The surface that this nanobody covered on its target, a DUF6894 family protein from Hyphomicrobium, consisted of an exposed β-strand, the loop that follows it, and the face of a nearby helix. It mixed hydrophobic side chains with a cluster of charged ones. All the structures and binding effects described here were model predictions, and experiments might tell a different story.

The target sequence, possibly one domain of the protein, was: MRYYFHLVCETVICIDHIGQELESLREAKAEAARIARERATSEPGARWAVSVVNDDNKEVLRLPVADAALTG

The starting nanobody was: QVQLVESGGGLVQAGGSLRLSCAASGSIKNVIGAGWYRQAPGKERELVAAITDDGTTIYADSVKGRFTISRDNAKNTVYLQMNSLKPEDTAVYYCNFIASDPSTTRSYDVMYWGKGTPVTVSS

Structure prediction before any mutation:
Amino acid sequence: MRYYFHLVCETVICIDHIGQELESLREAKAEAARIARERATSEPGARWAVSVVNDDNKEVLRLPVADAALTG
Amino acid sequence: QVQLVESGGGLVQAGGSLRLSCAASGSIKNVIGAGWYRQAPGKERELVAAITDDGTTIYADSVKGRFTISRDNAKNTVYLQMNSLKPEDTAVYYCNFIASDPSTTRSYDVMYWGKGTPVTVSS
């Protein structure tokens, strides 16, 4: 299934047009955590979140950068 | 971080006119387009008008012939001239800009939103 990994912060949205083909939501959660950690490093203090949207245009996960989940 | 500030909203009688302005607080590189959206109470946000970097314009059917979008590229400002206003035009109006950001992590299009400016059209 293809998942899209957007970044959102108050009134700014970074739109992922390409997405990534993954086999499970577990893989999508791991990728969201990786993106969140990267953004936390580059823009500390901002209220970013990773918004994961599936092929049906449904948000299946929203991960605040401050709460970046560990893999596994 | 770039912020968008709308101005020009308010209360107006039906048949009147308003001109909305939306100015970016800083420089936005690689702008693809800008637009105006509106949201009335209890309704979804809908596109009102959009203008691309090459000057192509798009309007919602409900505002064609009454509203005109324009842009000042030098000032990163977008305008909405609203004529022949009707009570059904009552809403909070939001501007946005869309820019390309080819980051090293992922290539993003970045959508910036204003906080909104209320417009009320009384009968």
């Amino acid at each position: 299934m293809r998942y899209y990994f957007h970044l959102v912060c108050e009134t700014v949205i970074c739109i992922d047009h390409i997405g990534q083909e993954l086999e499970s939501l577990r893989e999508a959660k791991a990728e969201a955590a990786r993106i969140a950690r990267e953004r936390a490093t580059s823009e500390p203090g901002a209220r970013w979140a990773v918004s994961v949207v599936n092929d049906d245009n449904k948000e299946v996960l929203r991960l605040p950068v401050a709460d970046a989940a560990l893999t596994g | 971080q770039v912020q968008l500030v709308e101005s020009g909203g308010g209360l107006v009688q039906a048949g009147g006119s308003l001109r909305l302005s939306c100015a970016a607080s800083g420089s936005i590189k690689n702008v693809i387009g800008a637009g105006w959206y509106r949201q009335a109470p209890g309704k979804e946000r809908e596109l009102v008008a959009a203008i691309t970097d090459d000057g192509t314009t798009i309007y919602a059917d409900s505002v064609k012939g009454r509203f005109t979008i324009s842009r000042d590229n030098a000032k990163n400002t977008v305008y909405l001239q609203m004529n022949s206003l009707k009570p059904e035009d009552t809403a909070v109006y939001y501007c946005n800009f869309i820019a390309s950001d080819p980051s090293t992590t992922r290539s993003y299009d970045v959508m910036y939103w204003g906080k909104g400016t209320p417009v009320t059209v009384s009968s």

Residues are numbered sequentially along each chain, with no antibody numbering scheme. In the starting complex, the nanobody's CDR3 lay along the target strand running from V12 to I15. Binder residues D109, M111 and framework W113 made backbone hydrogen bonds with target I15, I13 and T11, respectively, much as a neighbouring strand would in a sheet. Binder V110 rested on target C14, and binder Y112 and Q1 on target V12. Further along, binder Y108 sat against target L7 and the end of the strand, while binder R106 and T105 reached the helix. Each mutant was built on the running best, initially this design, and compared with it.

The first mutant, R to S at position 106, was predicted to be strongly deleterious. The arginine had packed against target F5 and I35, formed salt bridges with D16 and E31, and hydrogen bonded to Q20, although it also lay near the positive charge of R34. With serine, the complex could not be modelled with confidence. A short, neutral side chain presumably could neither reach the acidic groups nor cover the hydrophobic ones.

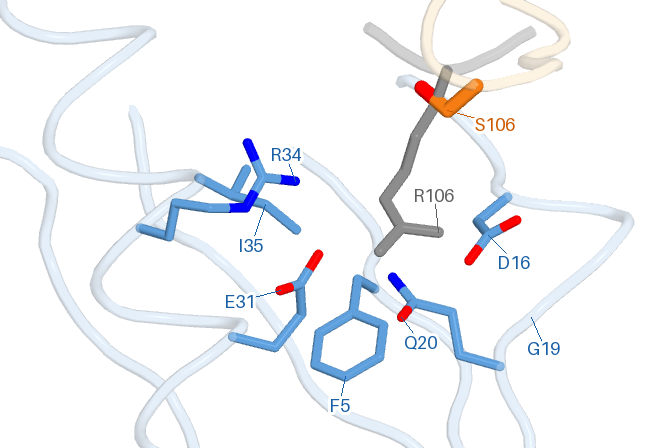
R to S at binder position 106, with the old side chain in gray, the new one in orange, and target residues including D16, Q20, E31 and I35 in blue. The close-ups each come from a single predicted structure, whose polar contacts are dashed; the discussion ignores those that don't recur across predictions.

With D to Y at position 109, computed binding went up. The aspartate had both packed against target H17 and hydrogen bonded to it. Tyrosine kept the packing and the backbone bond to target I15 but gave up the bond to H17, and binder Y108 also lost its hydrogen bond to the backbone of target F5. The gain despite these losses suggested that a larger, uncharged surface suited H17 better than a carboxylate, which is costly to remove from water. This mutant became the running best.

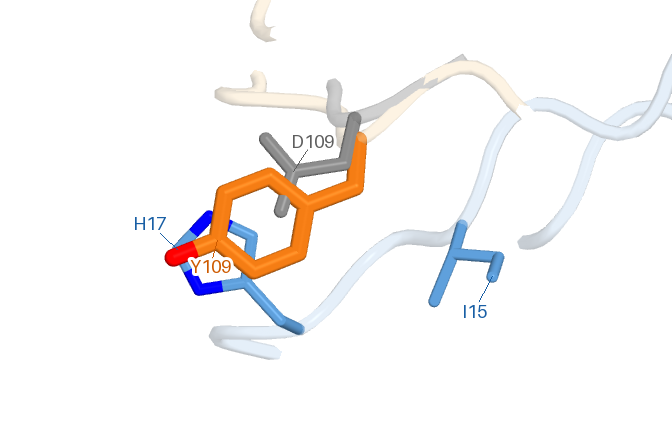
D to Y at binder position 109, beside target I15 and H17.

R to S at position 106, now made alongside Y109, came out far behind in the prediction. The arginine's links to target D16, E31 and Q20 had been intact in the running best, and without it no reliable arrangement of the complex emerged. The gain at 109 evidently could not make up for its removal.

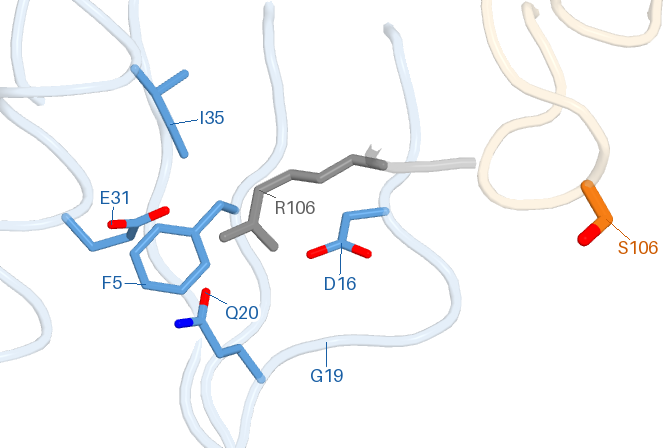
R to S at binder position 106, with the mutant laid onto the earlier design's pose near target F5, D16, Q20, E31 and I35.

Changing V to L at position 110 sent computed binding down. Both side chains packed on target C14, so the extra carbon found no new partner, and binder W113 stopped packing against target T11. Valine's β-branched shape favors an extended backbone, and leucine may have sat less well in the paired strand. Valine was kept.

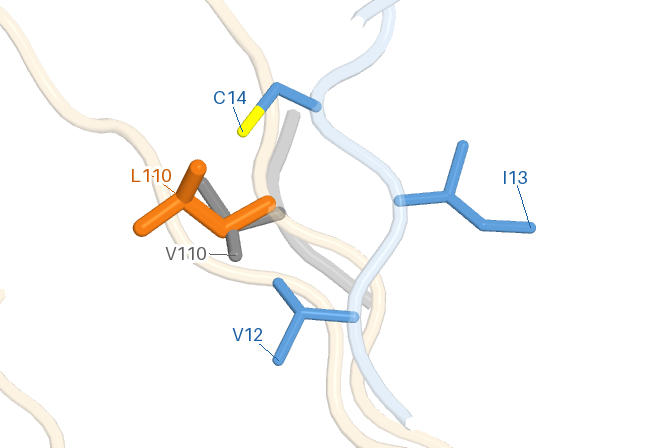
V to L at binder position 110, facing target V12, I13 and C14.

Y to M at position 108 was predicted to be deleterious. Methionine touched the same target residues as tyrosine, namely L7, C14, I15 and D16, although here too the packing of binder W113 on target T11 disappeared. A flexible chain could apparently reach the same patch, but probably filled it less well than a flat, rigid ring.

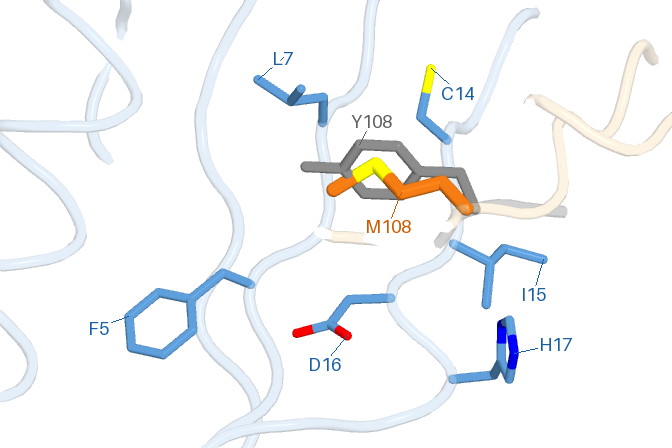
Y to M at binder position 108, among target L7, C14, I15 and D16.

For Y to I at position 108, computed binding fell sharply. The tyrosine's packing against target L7 and the C14 to D16 stretch gave way to a model too uncertain to interpret. Since isoleucine is thoroughly hydrophobic, shape was the likelier problem: it is shorter than tyrosine or methionine and carries its bulk close to the backbone.

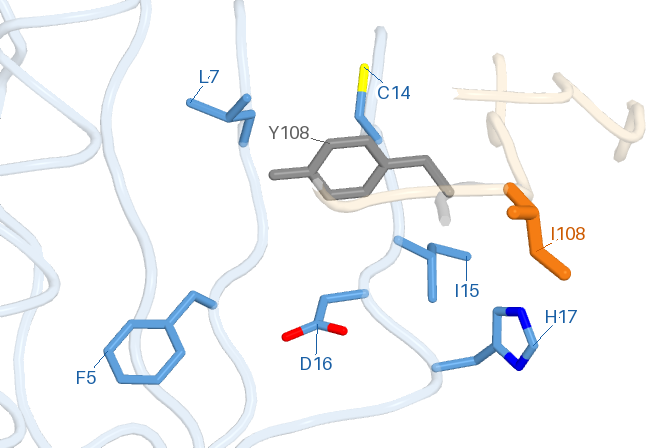
Y to I at binder position 108, with target F5, L7 and C14 to H17.

The mutant with R to H at position 106 came out behind in the prediction. Histidine preserved the hydrogen bond to target Q20 and the packing on I35, but lost the contact with F5 and the salt bridges to D16 and E31. Escaping the like charge of target R34 did not compensate. The partial set of contacts may explain why histidine cost less than serine, while its shorter reach and mostly neutral ring left it a poor stand-in for arginine.

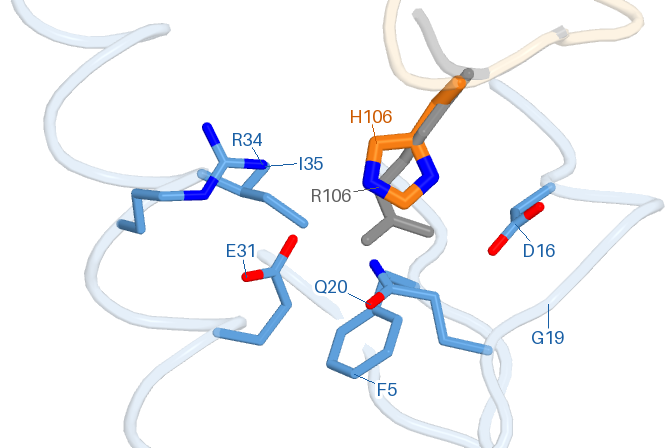
R to H at binder position 106, surrounded by target F5, D16, Q20, E31, R34 and I35.

Y to F at position 108 was predicted to be neutral. Phenylalanine reproduced the packing on target L7, C14, I15 and D16. The hydroxyl therefore seemed to add little in this background, where the earlier hydrogen bond to the backbone of target F5 was already gone. With nothing gained, the running best kept its tyrosine.

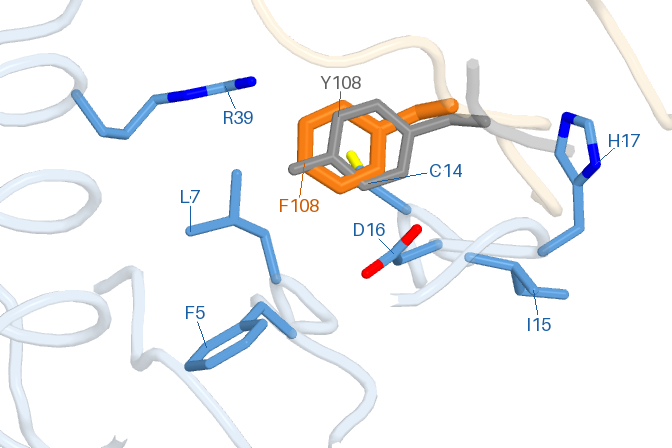
Y to F at binder position 108, shown with target residues including L7, C14, D16 and R39.

Computed binding dropped steeply with Y to G at position 108. Glycine left no side chain to lay against target L7 and C14, and the nanobody no longer had a well-defined placement. The empty space and the added freedom of the CDR3 backbone could both have contributed.

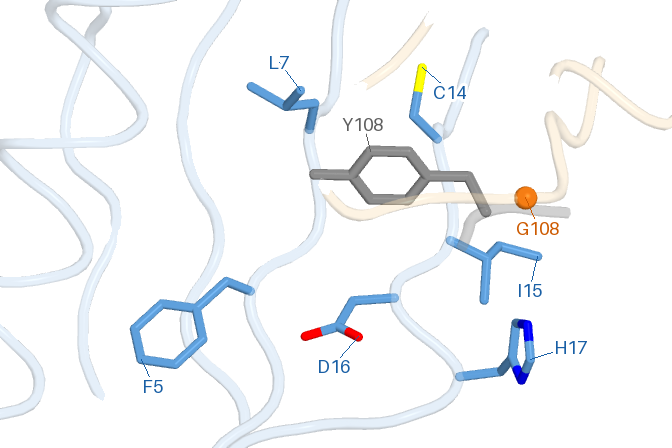
Y to G at binder position 108, opposite target L7 and C14 to H17.

Y to H at position 108 proved strongly deleterious in the prediction. No dependable model was obtained, so there were no new contacts to set against the tyrosine's. Histidine is aromatic, but it is smaller and more polar than phenylalanine, and its ring nitrogens may have been poorly satisfied next to target L7 and C14. Taken together, the substitutions at 108 pointed to a need for a large, flat and mostly nonpolar side chain.

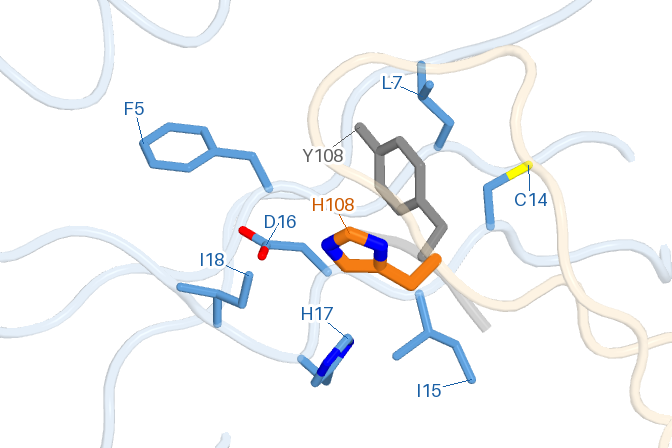
Y to H at binder position 108, near target F5, L7 and C14 to I18.

M to I at position 111 was predicted to be beneficial. Isoleucine made the same backbone bond with target I13 and packed on I15 just as methionine had, so the contacts alone did not account for the gain. Plausibly, a stiffer, β-branched residue held the strand in shape and had less freedom to lose on binding. The running best now carried Y109 and I111.

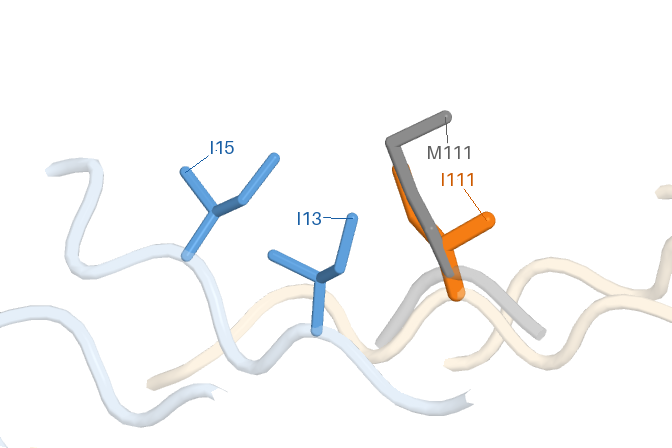
M to I at binder position 111, against target I13 and I15.

On this new background, R to S at position 106 sent computed binding far down. The arginine had been packing on target D16 as well as F5 and I35, with its salt bridges and its bond to Q20 in place. The serine mutant again failed to settle convincingly on the target, which suggested that the improved strand still depended on this anchor.

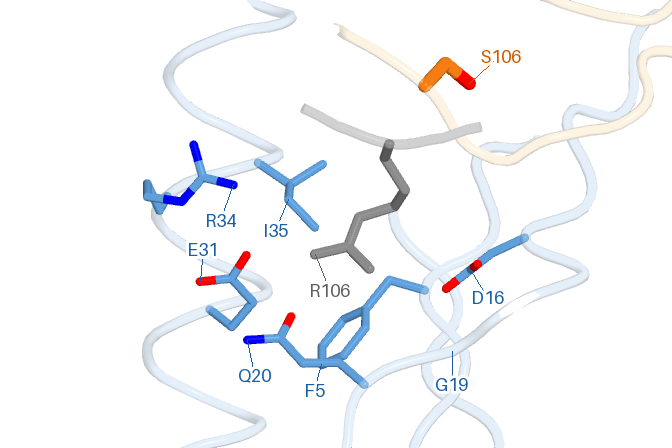
R to S at binder position 106, with the mutant superimposed on the earlier design's pose among target F5, D16, Q20, E31, R34 and I35.

S to I at position 107 came out behind in the prediction. Serine had only grazed the target from I15 to I18, and isoleucine merely brushed I15 and H17. Such faint contacts offered no clear explanation. The bulkier residue gained no real packing and may have disturbed the loop between binder R106 and Y108, so serine stayed.

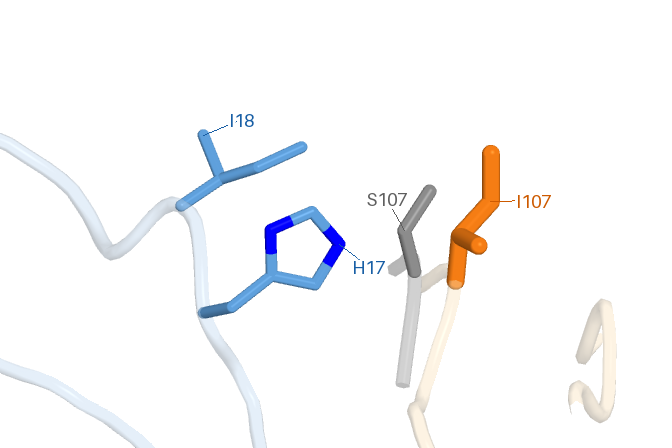
S to I at binder position 107, close to target H17 and I18.

Y to T at position 112 left computed binding essentially unchanged. Tyrosine had packed on target V12, whereas threonine only skimmed T11 and V12. The ring's contact was apparently worth little, or its loss was offset by threonine's preference for strands. The mutation was not carried forward.

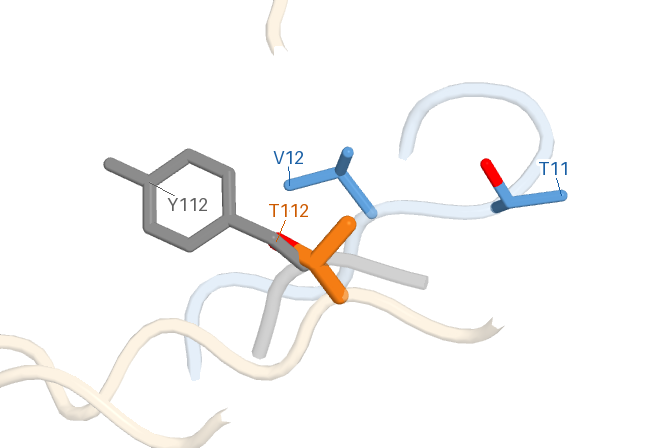
Y to T at binder position 112, next to target T11 and V12.

The mutant with Y to I at position 109 came out ahead in the prediction. Isoleucine retained the backbone bond to target I15 and the packing on H17, so once more the partners were unchanged. An aromatic ring was evidently unnecessary here. The order of aspartate, then tyrosine, then isoleucine was consistent with a site that preferred nonpolar, strand-forming residues. This became the running best, with I109 and I111.

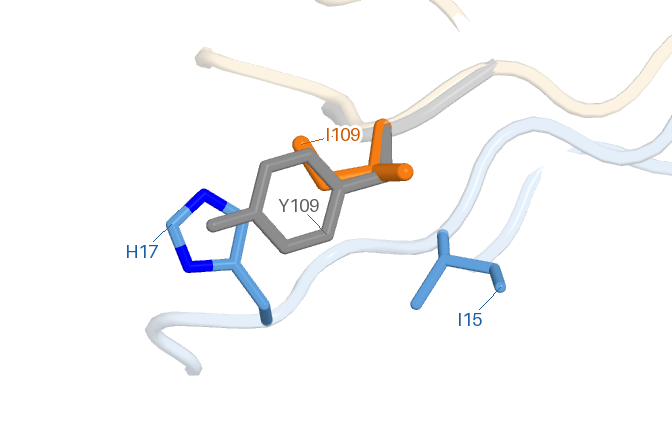
Y to I at binder position 109, beside target I15 and H17.

T to R at position 105 was neutral in the prediction. The threonine had touched target E38 in the starting design but by now had no consistent partner. Arginine formed a salt bridge with target E31 while also coming close to R34. The attraction and repulsion may have cancelled, and E31 was already paired with binder R106. Threonine was retained.

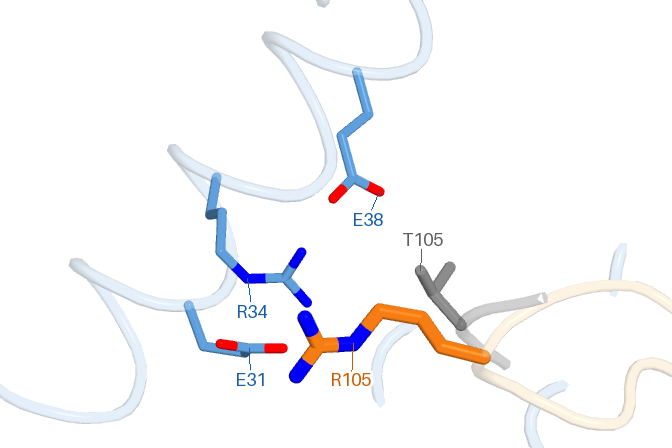
T to R at binder position 105, facing target E31, R34 and E38.

R to S at position 106, made with both isoleucines present, was predicted to be heavily deleterious. This time the model could be interpreted, and serine kept no lasting contact with the target where arginine had linked F5, D16, Q20, E31 and I35. Binder I109 also lost its packing on target H17, while binder W113 gained a backbone hydrogen bond to target T11. The nanobody seemed to hold on at the framework end of the strand while loosening at the other.

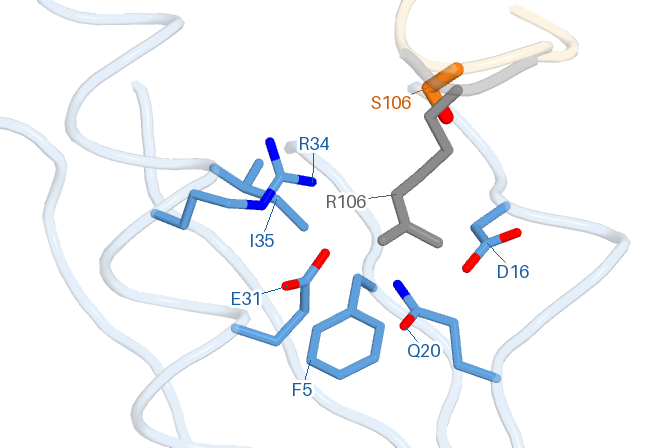
R to S at binder position 106, with target F5, D16, Q20, E31, R34 and I35.

The best design overall differed from the start by D to I at position 109, reached by way of tyrosine, and M to I at position 111. It came out far ahead of the starting nanobody in the prediction, with moderate confidence in the modelled interface.

Its sequence was: QVQLVESGGGLVQAGGSLRLSCAASGSIKNVIGAGWYRQAPGKERELVAAITDDGTTIYADSVKGRFTISRDNAKNTVYLQMNSLKPEDTAVYYCNFIASDPSTTRSYIVIYWGKGTPVTVSS

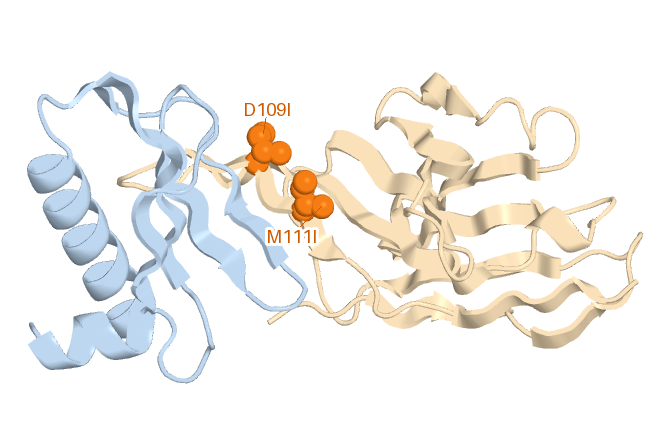
The final complex, with the target in pale blue, the binder in pale orange, and the side chains that differ from the start as orange spheres.

For this target, the predictions favored a binder that paired its backbone with T11, I13 and I15 and anchored that strand with large side chains at binder positions 106 and 108. Position 106 needed the length and positive charge of arginine to join target D16 and E31 while covering F5 and I35; histidine fell short, and serine fared very poorly in every background. Position 108 needed tyrosine or phenylalanine against target L7 and C14, with methionine a poorer fit and isoleucine, histidine and glycine far poorer. Along the strand, the predictions favored β-branched hydrophobic residues: isoleucine at 109 against target H17, valine at 110 against C14, and isoleucine at 111 against I15. They argued against aspartate at 109, leucine at 110 and isoleucine at 107, whereas a smaller residue at 112 or an added positive charge at 105 made little difference to computed binding.